Interviewer: The target is a TonB C-terminal domain-containing protein from Sphingomonas, with this sequence: MTLLTLLTLVQAMPLVPTPVPAAPPIARSPIDWAALPPLPYRRTPQPTTSMVNFVVTELRRNECPRPMPVMGRTQLQVDVAVLIGEDDLVRATIPRAIGCPTVEQYGAGLVVSFARGNLMPHFVKGGSWYRASLRFDWTE

The starting binder is a nanobody: QLQLVESGGGLVQAGGSMRLSCAASGSIEEYAMGWHRQAPGKQRELVAAIFFSLTHYDDSVKGRFTISRDNTKNTVYLQMNSLKVEDTAVYYCARAEVLFDDPDYWGQGTQVTVSS

This is the structural model for those sequences.
Amino acid sequence: MTLLTLLTLVQAMPLVPTPVPAAPPIARSPIDWAALPPLPYRRTPQPTTSMVNFVVTELRRNECPRPMPVMGRTQLQVDVAVLIGEDDLVRATIPRAIGCPTVEQYGAGLVVSFARGNLMPHFVKGGSWYRASLRFDWTE
Amino acid sequence: QLQLVESGGGLVQAGGSMRLSCAASGSIEEYAMGWHRQAPGKQRELVAAIFFSLTHYDDSVKGRFTISRDNTKNTVYLQMNSLKVEDTAVYYCARAEVLFDDPDYWGQGTQVTVSS
Repeated sequence: MTLLTLLTLVQAMPLVPTPVPAAPPIARSPIDWAALPPLPYRRTPQPTTSMVNFVVTELRRNECPRPMPVMGRTQLQVDVAVLIGEDDLVRATIPRAIGCPTVEQYGAGLVVSFARGNLMPHFVKGGSWYRASLRFDWTE
Repeated sequence: QLQLVESGGGLVQAGGSMRLSCAASGSIEEYAMGWHRQAPGKQRELVAAIFFSLTHYDDSVKGRFTISRDNTKNTVYLQMNSLKVEDTAVYYCARAEVLFDDPDYWGQGTQVTVSS
């Protein structure tokens, strides 16, 4: 009788784990960016002139830290950690902090758009995290 | 085929407020959603856009208009405060793949008339 009660209580304990699909607490955790495999695009996306112009405008408007130009060219890399579900759909994004929240958020949104219908077929049980790197390049 | 249906337009006195709604027949969460307007004889212009948590406003409406959305209802809103006669236009809801791309879907529009 007590053993059956313990078994029912143990079976009820697995109901404690609540799904936390909207909790991005790892946004503040140290992500090992070098350990993340590259997001496997079918066709590697390139930012358009309009996307680059938006980034440049936001960097200036918000007085964000800017990369030093080299030979009159400036290059900014925005890294995004991307959770791909078993259905090969984007489930979460975490942009790497660069001191410019609007550009970080923009980069995360671009990755979702670029990934839509554009990932190599793969199946990873439980999903997997990848690194998507955006490069914005412009002349000063 | 995504359908976008605007509502909430009408006649309002200058200085007044109005809220436009745009009901989408499908998910809008991963797309840029925008409000555009076209006054008679003018080109259609972007008024406000939302892309994930990022918002953008034309300088003429900044501080007076607020775009928002409810992804669970597939609905986008435009709260318009301190309305001016020059805000008179047909207002269109639109969807684009990313912020500032050309829209791939448009609503039919709702008239906003601001009287002095």

Where do they meet?

Designer: Mostly on target helices bearing F54, Y106, G109, L110 and V112, with R116 in a loop. The binder's CDR1 reaches V112 and R116, while CDR2 and CDR3 cover the hydrophobic surface. Numbering is sequential along each chain, not by an antibody scheme. All structures and binding effects here are predictions, not experimental findings.

Interviewer: We compare each design with the best so far, the incumbent. What does the binder mutation F51I do?

Designer: F51, in CDR2, rests against target Y106 and G109. With isoleucine, the design is predicted to bind more weakly. No reliable pose emerges, but a smaller, branched side chain may cover this surface less well than a flat ring.

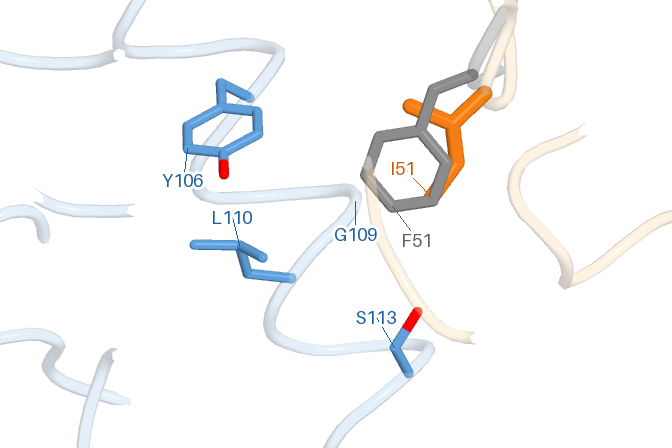
Binder F51I with target Y106, G109, L110 and S113, showing the old side chain in gray, the new in orange and target residues in blue. Here and below, any dashes link polar atoms that lie close in one sampled model; the description keeps to bonds found in a majority of the models.

Interviewer: What about L99Y, in CDR3?

Designer: Binder L99 lies against target F54, and the mutation is expected to hurt. The tyrosine's placement is uncertain; its rigid ring may fit poorly where leucine sits.

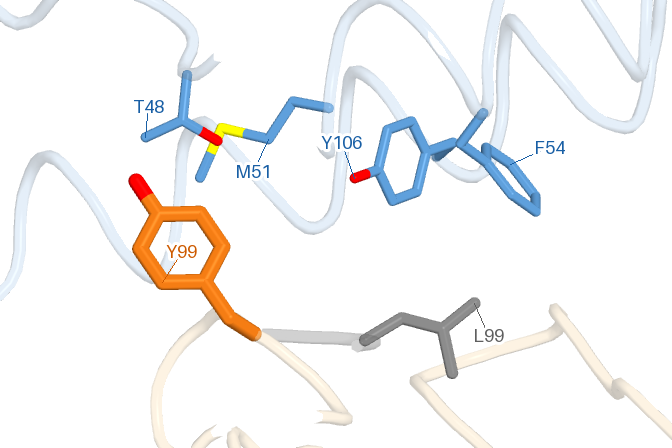
Binder L99Y laid onto the earlier design's pose, with target M51, F54 and Y106.

Interviewer: And L99P?

Designer: This replaces the same leucine beside target F54, and predicted binding is again weaker. The new contacts are unclear. Proline restricts the backbone and lacks an amide hydrogen, so it could distort the loop.

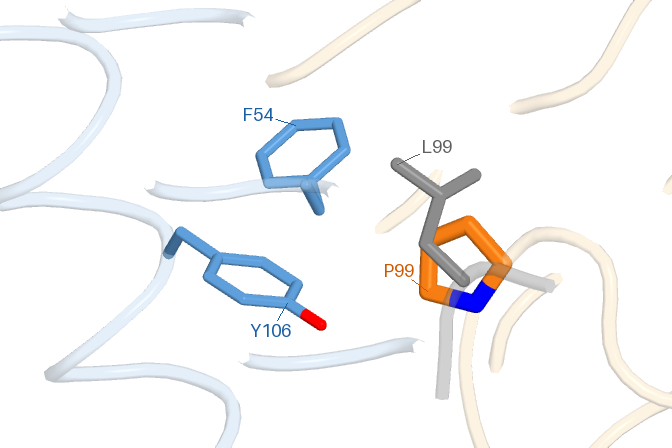
Binder L99P with target F54 and Y106.

Interviewer: How does F52L fare?

Designer: F52, in the binder's CDR2, covers target G109 and V112. Leucine is expected to hurt, and the complex cannot be modelled with confidence. Glycine has no side chain, so G109 probably leaves a flat patch of helix that suits a ring.

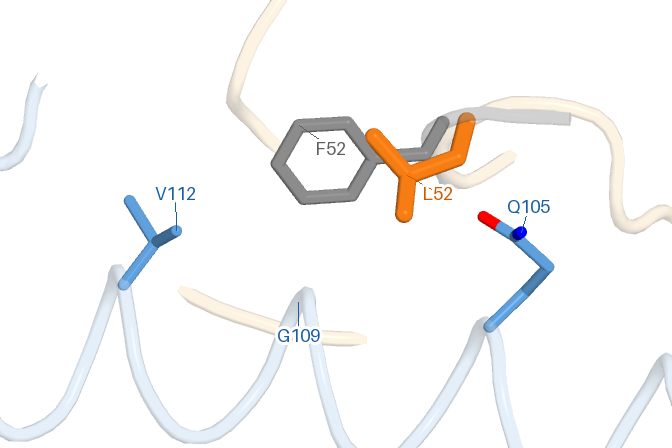
Binder F52L with target Q105, G109 and V112.

Interviewer: What happens next door with F51T?

Designer: Threonine replaces the ring that meets target Y106 and G109, and the design is predicted to bind more weakly. There is no dependable pose to inspect, but a small polar residue presumably buries less hydrophobic surface.

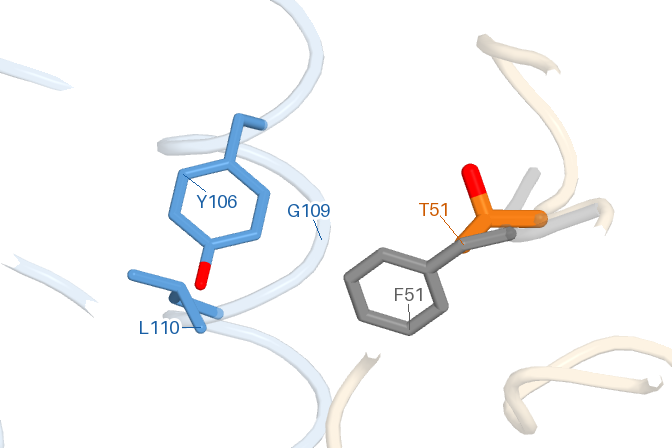
Binder F51T laid onto the earlier design's pose, with target Y106, G109 and L110.

Interviewer: And L99F?

Designer: The leucine touching target F54 becomes a phenylalanine itself, which is expected to hurt. The resulting arrangement is uncertain. Since both phenylalanine and tyrosine fall short, shape seems a likelier problem than tyrosine's hydroxyl.

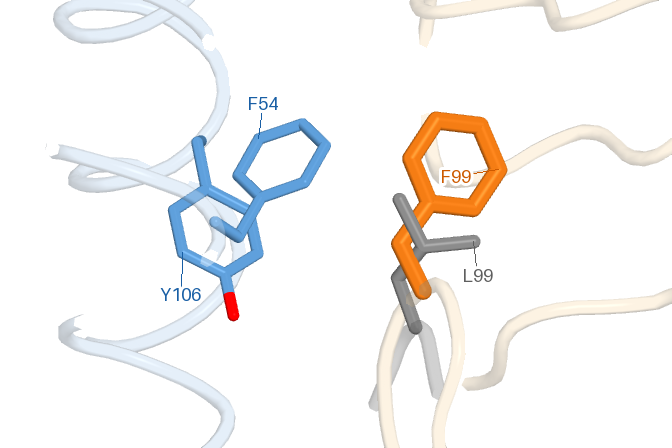
Binder L99F with target F54 and Y106.

Interviewer: What does F52Q do?

Designer: It exchanges the ring over target G109 and V112 for a polar amide. Weaker binding is predicted, with no clear placement of the binder. That patch probably offers little to repay glutamine for shedding its water.

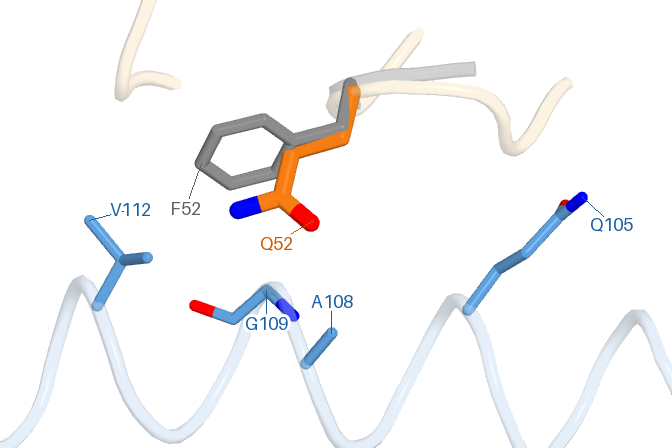
Binder F52Q laid onto the earlier design's pose, with target Q105, A108, G109 and V112.

Interviewer: How about L54I, also in CDR2?

Designer: Binder L54 sits among target F54, T102 and Y106. Predicted binding is essentially unchanged, so leucine stays. Isoleucine keeps target Y106 and meets Q105 in place of F54 and T102, apparently an even trade between side chains of equal size.

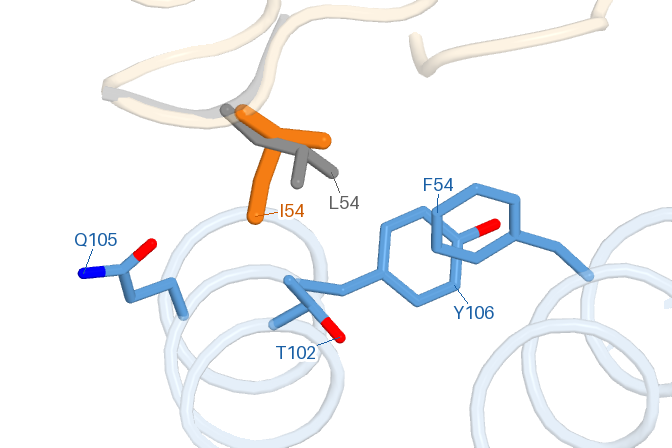
Binder L54I with target F54, T102, Q105 and Y106.

Interviewer: And E97Y?

Designer: E97, in the binder's CDR3, forms a salt bridge with target R116. Tyrosine is expected to hurt, leaving the starting design as the incumbent. Its contacts are unresolved, but losing the charge that pairs with arginine is a plausible cause.

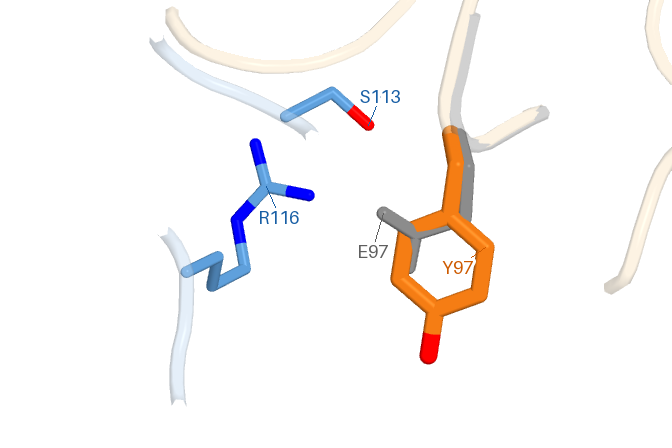
Binder E97Y laid onto the earlier design's pose, with target S113 and R116.

Interviewer: What about F51W?

Designer: Tryptophan replaces the phenylalanine against target Y106 and G109. This design is predicted to bind more tightly and becomes the incumbent. W51 keeps those partners and also reaches target L110. The pose shifts, and binder V98 gains contact with target M51 and Y106. A broader ring probably fills this surface better, which also fits the losses with the smaller isoleucine and threonine.

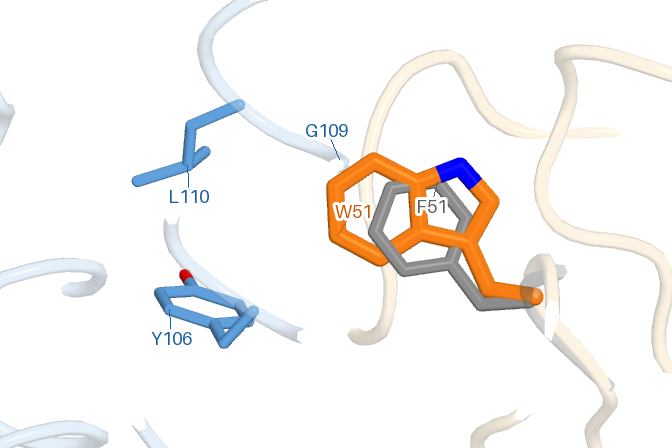
Binder F51W with target Y106, G109 and L110, the old binder laid onto the new pose.

Interviewer: With W51 in place, what does F52L do?

Designer: Binder F52 still lies over target G109 and V112, and leucine is now expected to hurt badly. Again no trustworthy pose results. The larger neighbor apparently cannot stand in for a ring here.

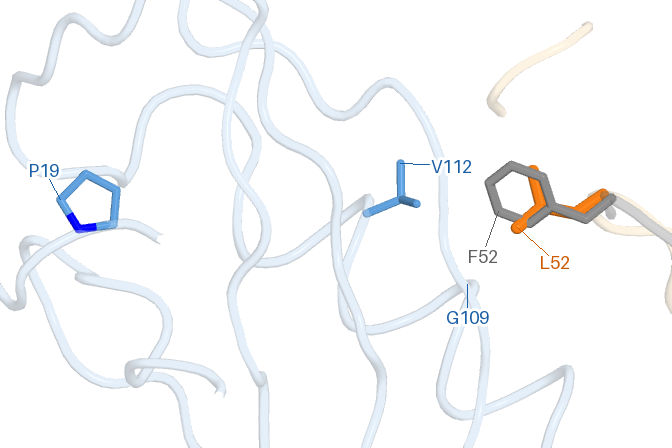
Binder F52L with target P19, G109 and V112.

Interviewer: And W51V?

Designer: Valine replaces the tryptophan spanning target Y106, G109 and L110. The design is predicted to bind far more weakly. Its geometry is uncertain, but valine is probably too short to bridge those residues.

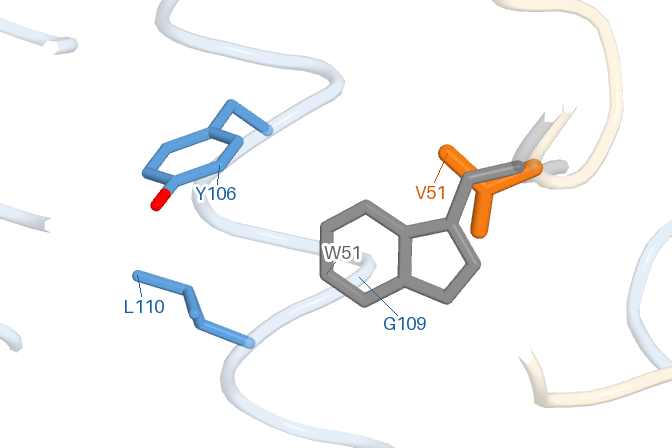
Binder W51V laid onto the earlier design's pose, with target Y106, G109 and L110.

Interviewer: What happens in CDR1 with E29Y?

Designer: Binder E29 has no lasting contact with the target. Even so, the mutation is expected to hurt. The pose shifts, yet tyrosine finds no steady partner either, so the contacts do not explain the loss.

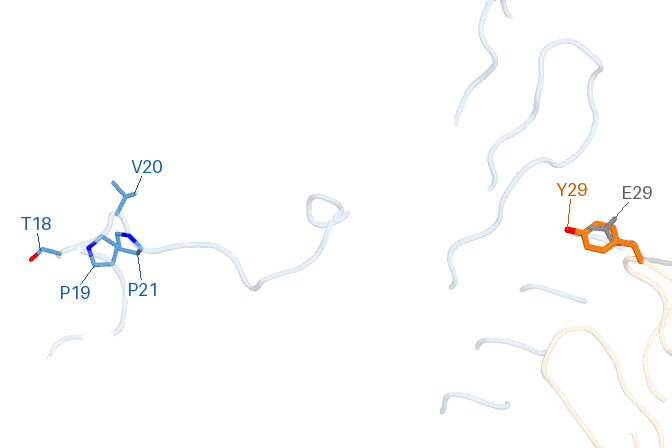
Binder E29Y with target T18, P19, V20 and P21.

Interviewer: How does H56R fare?

Designer: H56, in the binder's CDR2, also lacks a regular partner on the target. With arginine, the design is predicted to bind far more tightly, making F51W/H56R the incumbent. The pose adjusts, and R56 forms a salt bridge with target E58. It also comes near the positive target R61, but the attraction to E58 seems to outweigh that repulsion. Arginine is longer than histidine and more reliably charged, which may be what allows the pairing.

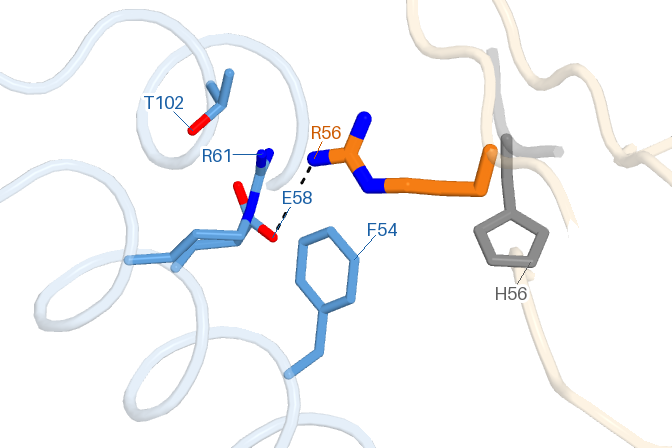
Binder H56R with target F54, E58, R61 and T102.

Interviewer: What about R56L?

Designer: Leucine replaces the arginine paired with target E58 and close to R61. That is expected to hurt greatly, and the binder's position becomes uncertain. Any relief from the like charge probably fails to cover the lost salt bridge.

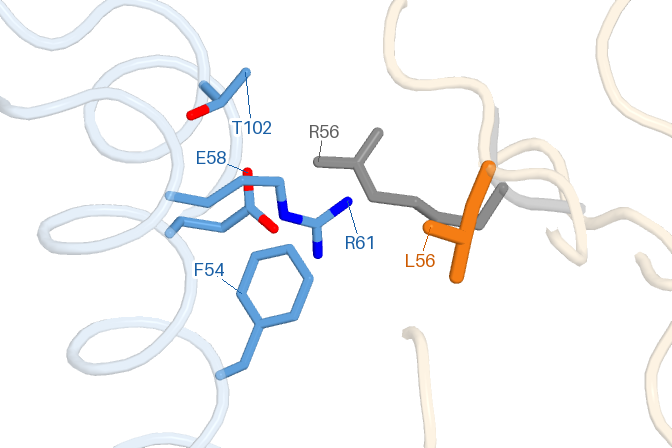
Binder R56L with target F54, E58, R61 and T102.

Interviewer: And F100G, in CDR3?

Designer: Binder F100 leans on target F54. Glycine is expected to help, and this design becomes the incumbent. G100 only grazes target S50 and F54, but binder L99 gains a backbone hydrogen bond to target Y106, while binder V98 loses its contact with that tyrosine. Removing the ring or freeing the backbone may let the loop settle more favorably.

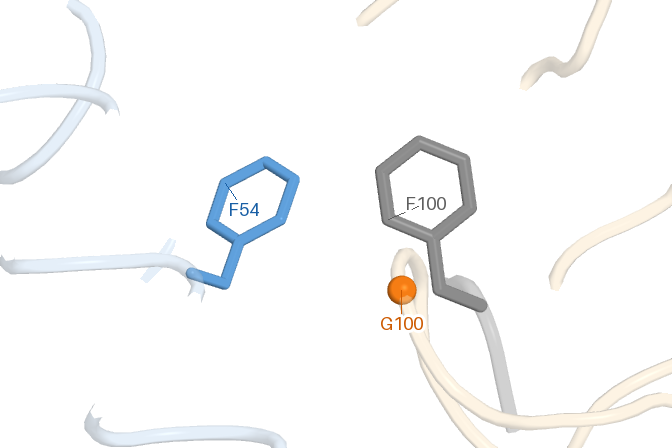
Binder F100G with target F54.

Interviewer: From there, what does R56G do?

Designer: It removes the side chain that reaches target E58 beside R61. Much weaker binding is predicted. Glycine makes no persistent contact with the target, which again suggests that the salt bridge matters.

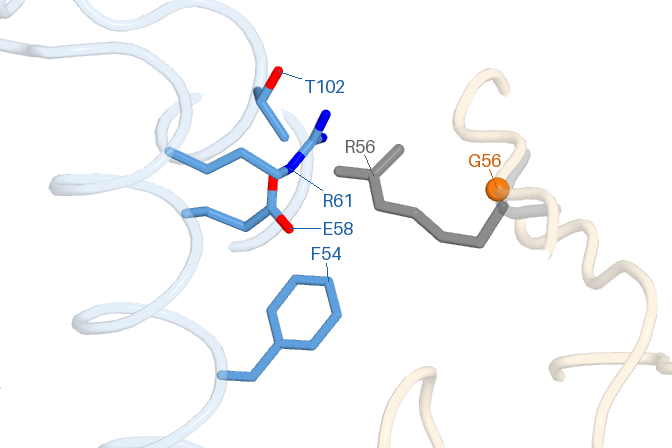
Binder R56G with target F54, E58, R61 and T102.

Interviewer: And R56Y?

Designer: Here the partner of target E58 becomes a large neutral residue, and the design is predicted to bind far more weakly. Tyrosine merely brushes target R61, and binder K62 now lies near that same positive residue. Bulk seems to be no substitute for charge.

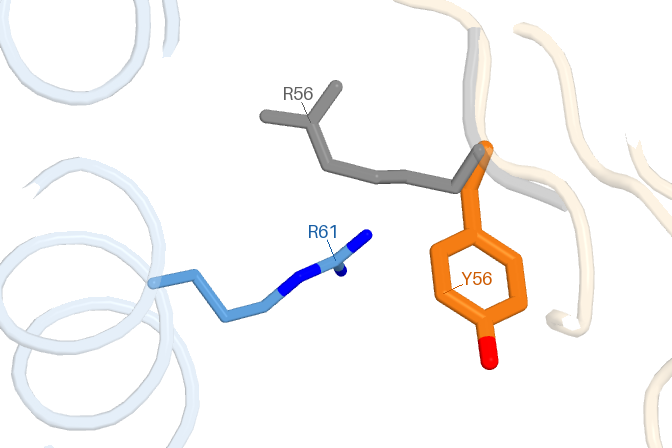
Binder R56Y with target R61, the old binder laid onto the new pose.

Interviewer: Which design ranks best overall?

Designer: F51W/H56R/F100G, which is predicted to bind far more tightly than the start and has a confidently modelled interface. Its sequence is: QLQLVESGGGLVQAGGSMRLSCAASGSIEEYAMGWHRQAPGKQRELVAAIWFSLTRYDDSVKGRFTISRDNTKNTVYLQMNSLKVEDTAVYYCARAEVLGDDPDYWGQGTQVTVSS

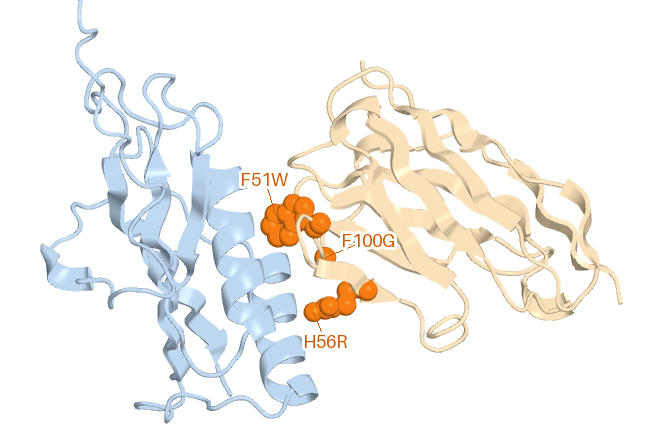
The whole final complex, with the target in pale blue, the binder in pale orange and side chains that differ from the start as orange spheres.

Interviewer: So what does this target want from a binder?

Designer: The predictions favor aromatic rings over the helix around target G109: tryptophan at binder position 51, reaching target Y106 and L110, and phenylalanine at binder position 52, reaching target V112. Beside them, binder position 54 accepts leucine or isoleucine about equally.

Around that hydrophobic center, they favor complementary charges. Binder R56 pairs with target E58, while binder E97 pairs with target R116 and hydrogen-bonds to S113. Binder E30 and Y31 also engage R116, though no mutation tests their contribution. In CDR3, the preference is for leucine at 99, against target F54 and Y106, followed by glycine rather than phenylalanine at 100.

The changes to avoid in the binder, by these predictions, are smaller nonaromatic residues at 51 or 52, neutral replacements for R56 or E97, and aromatic residues or proline at 99. Tyrosine at 29 is also disfavored, for reasons the contacts leave open.